# Editing a nanobody against a putative quinol monooxygenase

The target is a putative quinol monooxygenase from Alphaproteobacteria: MFAVTVTFQVDPSQITPFKAAMRINAQSTLTQEEGCRQFDVCTTPERPSEVFLYEIYDNEAAFKSHMTTSHFEAFGQATKGMVISKDVKLFSEVQR

The starting nanobody, numbered sequentially along its chain: EVQLVESGGGLVQAGGSLRLSCVASGILSENDLLAWYRQPPGNERDWVATIQGGSISYADSVKGRFTVSRDNAKNTLYLQMNSLEPEDTATYYCWDYNRFIWGQGTLVTVSS

Predicted starting complex, target first:
Amino acid sequence: MFAVTVTFQVDPSQITPFKAAMRINAQSTLTQEEGCRQFDVCTTPERPSEVFLYEIYDNEAAFKSHMTTSHFEAFGQATKGMVISKDVKLFSEVQR
Amino acid sequence: EVQLVESGGGLVQAGGSLRLSCVASGILSENDLLAWYRQPPGNERDWVATIQGGSISYADSVKGRFTVSRDNAKNTLYLQMNSLEPEDTATYYCWDYNRFIWGQGTLVTVSS
């Protein structure tokens, strides 16, 4: 298994449309990508403009294929200009 | 807005080598997830290699033949391609995951 964590800091004026686009992206990824096992979208009221993703893929290649999907491209286009920063970390070992 | 521009593509005979460059118009962070992808004619875009900080990974089809590197002072990502085969024929794209930006691509044609 291959884990990916992403932390977005989002423009506060655009957090609502960002979260709506992210919900679509998460659902499309889970339903259309056989290699995606888990895609959690995490938020907290204390940090209302922060969005955290926890993603699990079959392997690294499955994550890299996610980048070329039409739903990921649509997410990128829909959220253009909304993201202040994006931090990504990759984990090659996952123990459950 | 950062832009990515690939160069170095061309026609090469099988067994040959090429070096691709991807120049960014802005400053790239060491921790940015940067990648090379390629799109063979009539096919979908395939992952080639990824670099983030000191961590580098390759698709199985290019391991041992391709080497990715970066020069932070020049905001440039490189792909050294050795022992080229006709199946390596593709348009090669630079990808910045953090900024969600693809380059325009550079065509590599490997003749048999």

All structures and binding effects here are computed predictions, not measurements.

1. What does the binder edit Phe100Tyr do to affinity for the target? It is predicted to lower it sharply. In the binder's CDR3 loop, Phe100 rests against target Phe72, Glu73 and Gly76. Tyrosine trades Glu73 for target Phe75 and hydrogen-bonds to target Lys86, while binder Leu33 loses target Val88. The hydroxyl may be awkward to accommodate, but the contacts do not explain so large a drop. The starting design remains the incumbent.

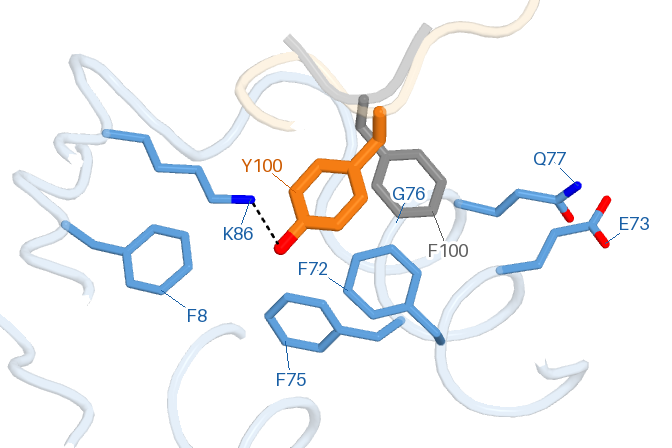
Phe100Tyr near target Phe72, Phe75 and Lys86, with the old side chain gray, the new one orange and target residues blue. In every panel, a dashed line is a polar contact in that particular model; the description keeps to bonds found in a majority of the models.

2. Does Phe100Pro make the binder stick better? No, predicted binding is far worse, and no reliable placement on the target emerges. Proline probably cannot reach the helix around target Phe72 as phenylalanine does, and it may also distort the loop.

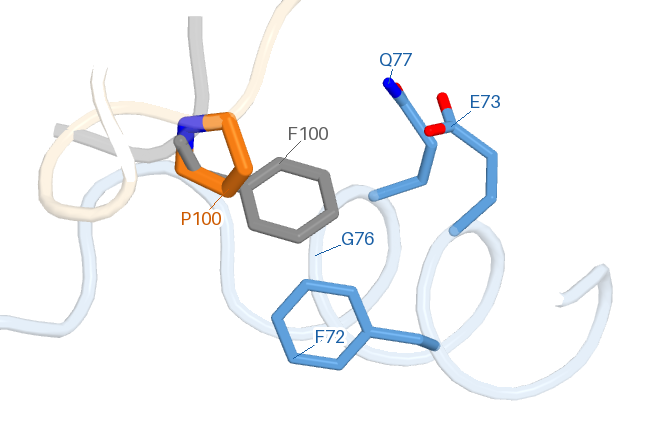
Phe100Pro, overlaid on the earlier pose, near target Phe72, Glu73 and Gly76.

3. How does Ser57Lys + Trp95Phe + Tyr97Arg affect the favorability of binding? In the prediction it falls steeply, leaving the complex uncertain. Binder Ser57, in CDR2, normally hydrogen-bonds to target Glu60, while Trp95 and Tyr97 of CDR3 cover target Met67 and Phe72. Shrinking one ring and replacing the other with a charge plausibly spoils this hydrophobic fit, though no edit is isolated.

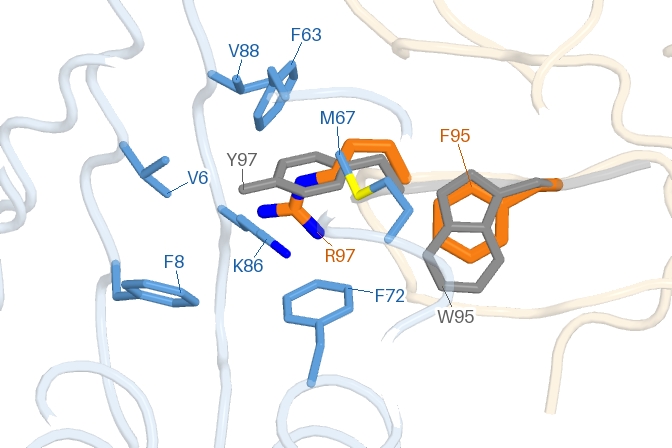
Tyr97Arg + Trp95Phe, overlaid on the earlier pose, near target Phe63, Met67 and Phe72.

4. Relative to the incumbent, should Leu33Tyr + Trp95Gly + Phe100Trp raise or lower binding? It is expected to lower it greatly, with no dependable binding mode. Binder Leu33, in CDR1, normally meets target Phe63, Val88 and Leu90. Glycine removes the ring beside target Met67, and the two larger side chains may crowd their neighbors; any of these could be responsible.

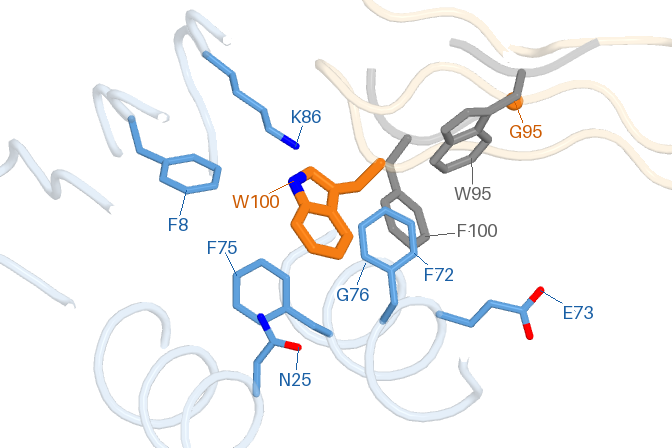
Phe100Trp + Trp95Gly near target Phe72, Phe75 and Gly76.

5. What would you expect Ser57Asn + Tyr97Glu + Asn98Ala to do to binding strength? The prediction is severe weakening, without a settled pose. In the incumbent, the Tyr97 backbone hydrogen-bonds to target Lys86, and binder Asn98 bonds to that lysine's backbone. Alanine has no polar side chain, and glutamate brings charge toward target Phe63 and Val88, so several costs may combine.

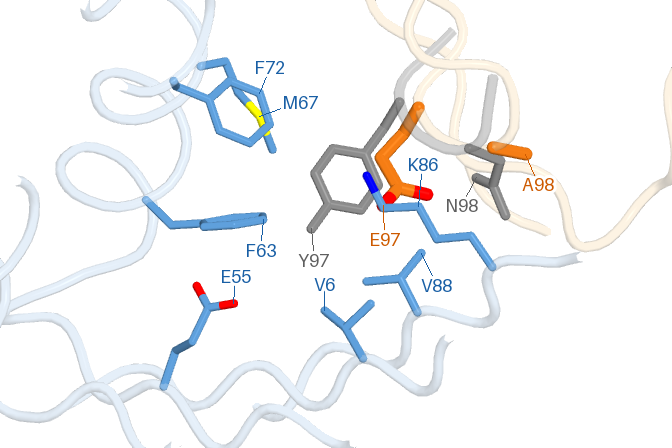
Tyr97Glu + Asn98Ala, overlaid on the earlier pose, near target Phe63, Lys86 and Val88.

6. Would Thr50Ile + Tyr97Trp + Asn98Gln make the binder better? Probably not; it is predicted to be far worse, and its position becomes unclear. Binder Thr50, in CDR2, normally lies against target Lys64. Each edit enlarges a contacting side chain, which hints at limited room without identifying a culprit.

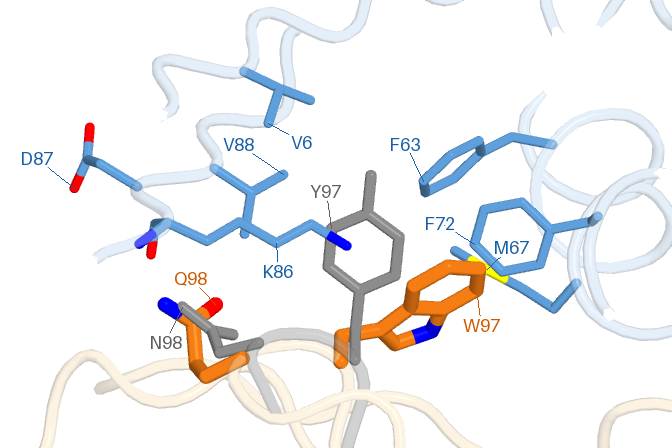
Tyr97Trp + Asn98Gln, overlaid on the earlier pose, near target Met67, Phe72 and Lys86.

7. What does Ser57Tyr do to affinity? Computed affinity drops sharply, and no trustworthy complex forms. The binder's small serine places its hydroxyl against target Glu60. Tyrosine carries its hydroxyl beyond a bulky ring, probably too far out to make the same bond.

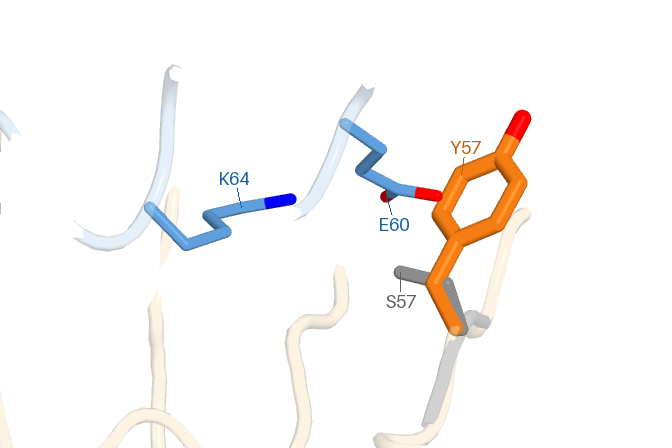
Ser57Tyr, overlaid on the earlier pose, near target Glu60 and Lys64.

8. Does Phe100Met help the binder stick? Yes, predicted binding improves. Methionine keeps target Phe72 and Gly76 and exchanges Glu73 for Phe75. Tyrosine also reaches Phe75, so that contact alone is not enough; a flexible, nonpolar chain may simply settle better against this helix. This variant becomes the incumbent.

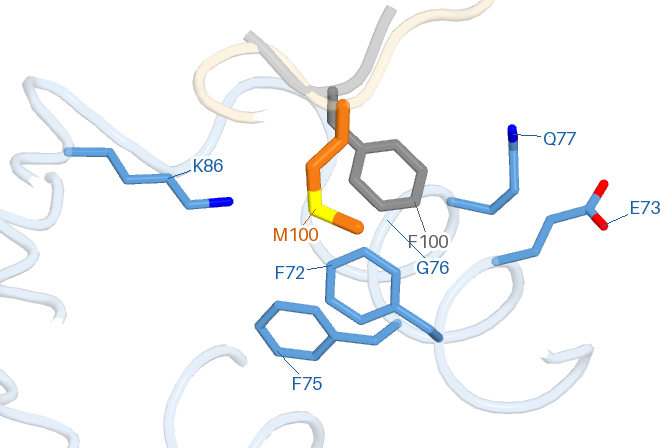
Phe100Met near target Phe72, Phe75 and Gly76.

9. How is the favorability of binding affected by Leu28Ile + Ile56Thr + Arg99Asn? It is predicted to go up. These binder positions, in CDR1, CDR2 and CDR3 respectively, make no lasting target contact before or after, and binder Leu33 actually loses target Val88. The contacts do not explain the gain, though loop shape might. All three edits join Met100 in the new incumbent.

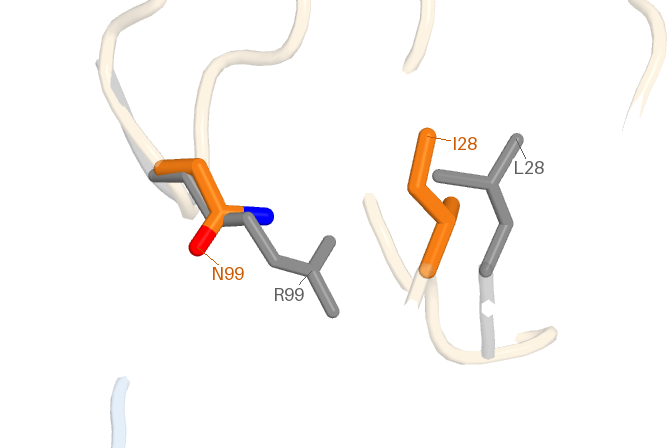
Leu28Ile + Arg99Asn, with no target residue close enough to draw.

10. Would Gln52Leu + Ser57Gln + Asn98Gln raise or lower binding relative to this incumbent? It is expected to lower it greatly, leaving no convincing pose. Binder Gln52, in CDR2, hydrogen-bonds to the backbone of target Val88, which a leucine side chain cannot do. The new glutamines stay polar but may overshoot target Glu60 and Lys86. Their separate effects are unknown.

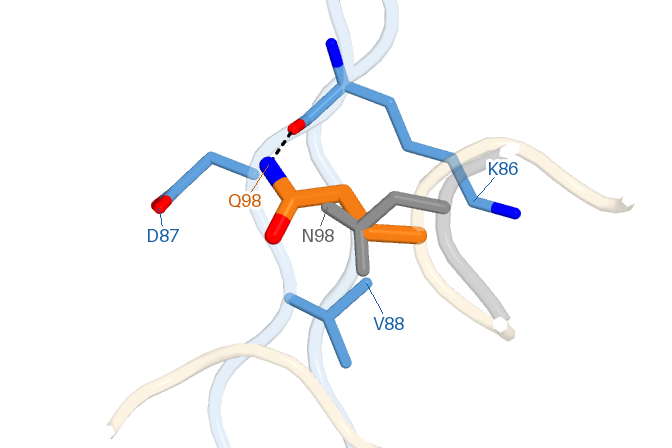
Asn98Gln near target Lys86, Asp87 and Val88.

11. What, if anything, would Thr50Ile + Ser57Ala + Asn98Lys do to binding strength? It is predicted to weaken it drastically, and the binder cannot be placed reliably. In the incumbent, Thr50 both touches and hydrogen-bonds to target Lys64. Isoleucine and alanine remove the hydroxyls serving target Lys64 and Glu60, while lysine replaces the amide serving target Lys86, so lost hydrogen bonds are a plausible shared cause.

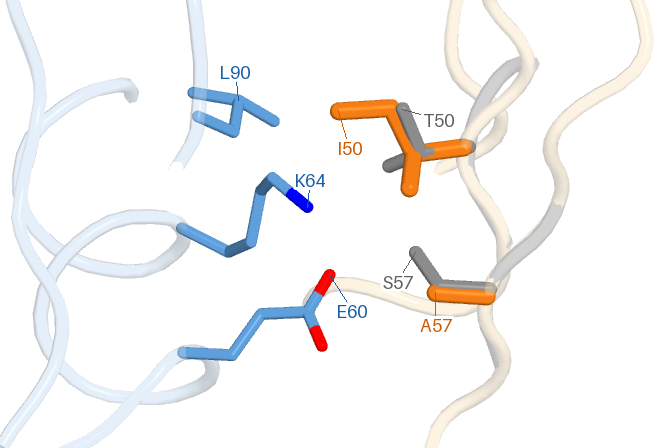
Thr50Ile + Ser57Ala, overlaid on the earlier pose, near target Glu60, Lys64 and Leu90.

12. Would Thr50Val + Tyr97Phe + Asn98Ile make a better binder? Probably not; the prediction is far worse, with the docking unresolved. Each edit roughly preserves size while removing a polar group. This suggests that shape alone is insufficient near target Lys64 and Lys86, though we cannot tell which group matters most.

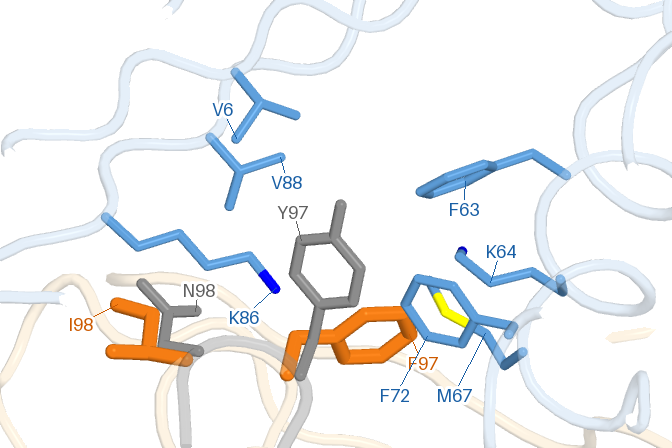
Tyr97Phe + Asn98Ile, overlaid on the earlier pose, near target Phe63, Met67 and Lys86.

13. What does Thr56Pro do to affinity? It leaves predicted affinity about unchanged. Neither residue at this CDR2 position steadily engages the target, which may be why proline is tolerated. Binder Leu33 regains target Val88 without evident benefit, and the incumbent keeps Thr56.

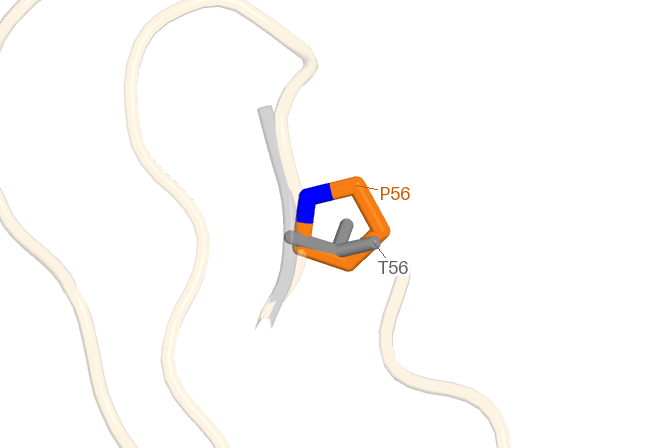
Thr56Pro, with no target residue close enough to draw.

14. Does Asn98Lys alone make the binder stick better? No, modelled binding gets worse. The hydrogen bond to the backbone of target Lys86 gives way to a glancing contact. Binder Tyr97 also loses target Phe63, although binder Leu33 recovers target Val88. The missing bond is a likely cause, perhaps compounded by repulsion between the lysines.

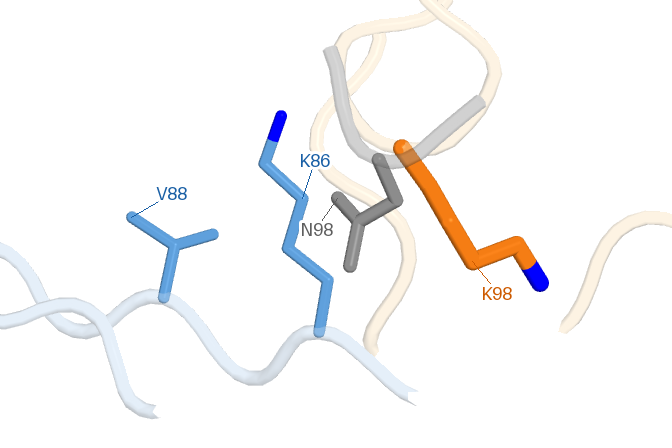
Asn98Lys near target Lys86 and Val88.

15. How does the favorability of binding respond to Leu33Gln? It is computed to fall steeply, with no well-defined complex. The incumbent's leucine nestles against target Phe63 and Leu90. A polar amide would probably give up water there and find little to bond with in return.

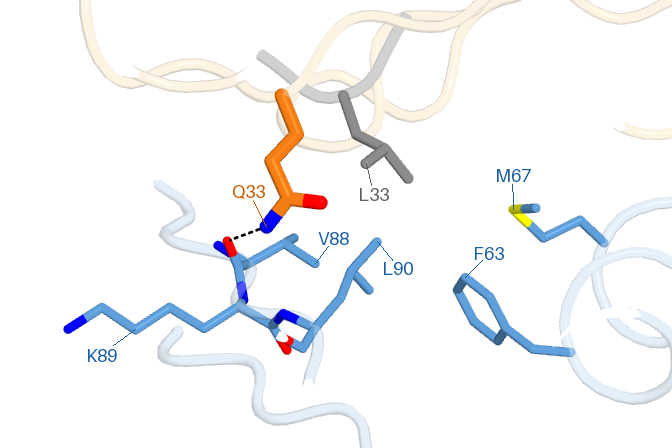
Leu33Gln near target Phe63, Val88 and Leu90.

16. Should Leu33Tyr raise or lower binding against the incumbent? It is predicted to lower it, though less than glutamine does. Tyrosine keeps target Phe63 and Leu90, reaches Met67 and hydrogen-bonds to Lys64. However, binder Trp47, Thr50 and Met100 lose their packing against target Glu60, Lys64 and Phe75, respectively. The larger ring seems to gain its contacts at their expense.

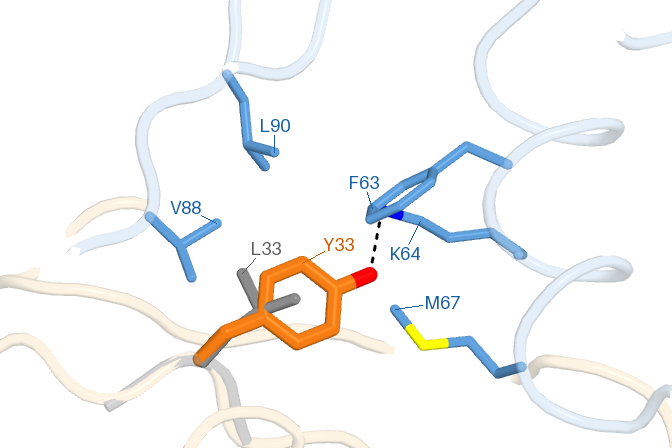
Leu33Tyr near target Phe63, Lys64, Met67 and Leu90.

17. What would you expect Asn98Arg to do to binding strength? The prediction is that it weakens it. Arginine only grazes target Lys86 and loses the backbone hydrogen bond, while binder Leu33 again recovers target Val88. As with lysine, a long, positive side chain appears to be a poor substitute for a short, neutral amide.

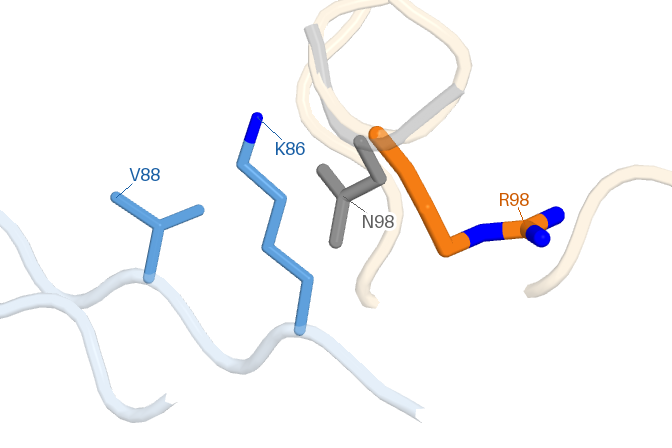
Asn98Arg near target Lys86 and Val88.

The best design overall carries Leu28Ile + Ile56Thr + Arg99Asn + Phe100Met. It is predicted to bind far better than the starting nanobody, and its interface is modelled with confidence.

Its sequence is: EVQLVESGGGLVQAGGSLRLSCVASGIISENDLLAWYRQPPGNERDWVATIQGGSTSYADSVKGRFTVSRDNAKNTLYLQMNSLEPEDTATYYCWDYNNMIWGQGTLVTVSS

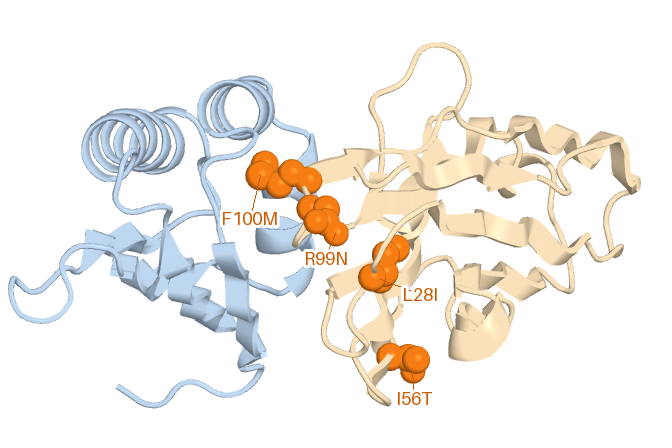
The final complex, with the target pale blue, the binder pale orange and side chains that differ from the start as orange spheres.

What, then, does this target want from a binder? The predictions favor hydrophobic cover for its helical residues Phe63, Met67, Phe72 and Phe75 and its strand residues Val88 and Leu90. The binder supplies a medium-sized aliphatic chain at Leu33, aromatic rings at Trp95 and Tyr97, and a flexible nonpolar chain at Met100. Its framework residues Tyr37, Arg45, Trp47 and Trp102 extend the interface over target Glu60, Lys64, Met67 and Thr68, although no variant tests them.

Around that patch, the predictions favor neutral hydrogen-bonding side chains of suitable length: binder Ser57 for target Glu60, Thr50 for target Lys64, and Gln52 and Asn98 for the target backbone at Val88 and Lys86. Single edits support the preferences at binder positions 33, 57, 98 and 100, whereas those at 50, 52, 95 and 97 rest on combined edits and are less certain.

The predictions disfavor glutamine or tyrosine at binder position 33, a bulky ring at 57, long positive side chains at 98, and proline or tyrosine at 100. They also suggest judging an edit by the whole interface, since a new hydrogen bond can accompany a worse design and edits away from the contact surface can together yield a better one.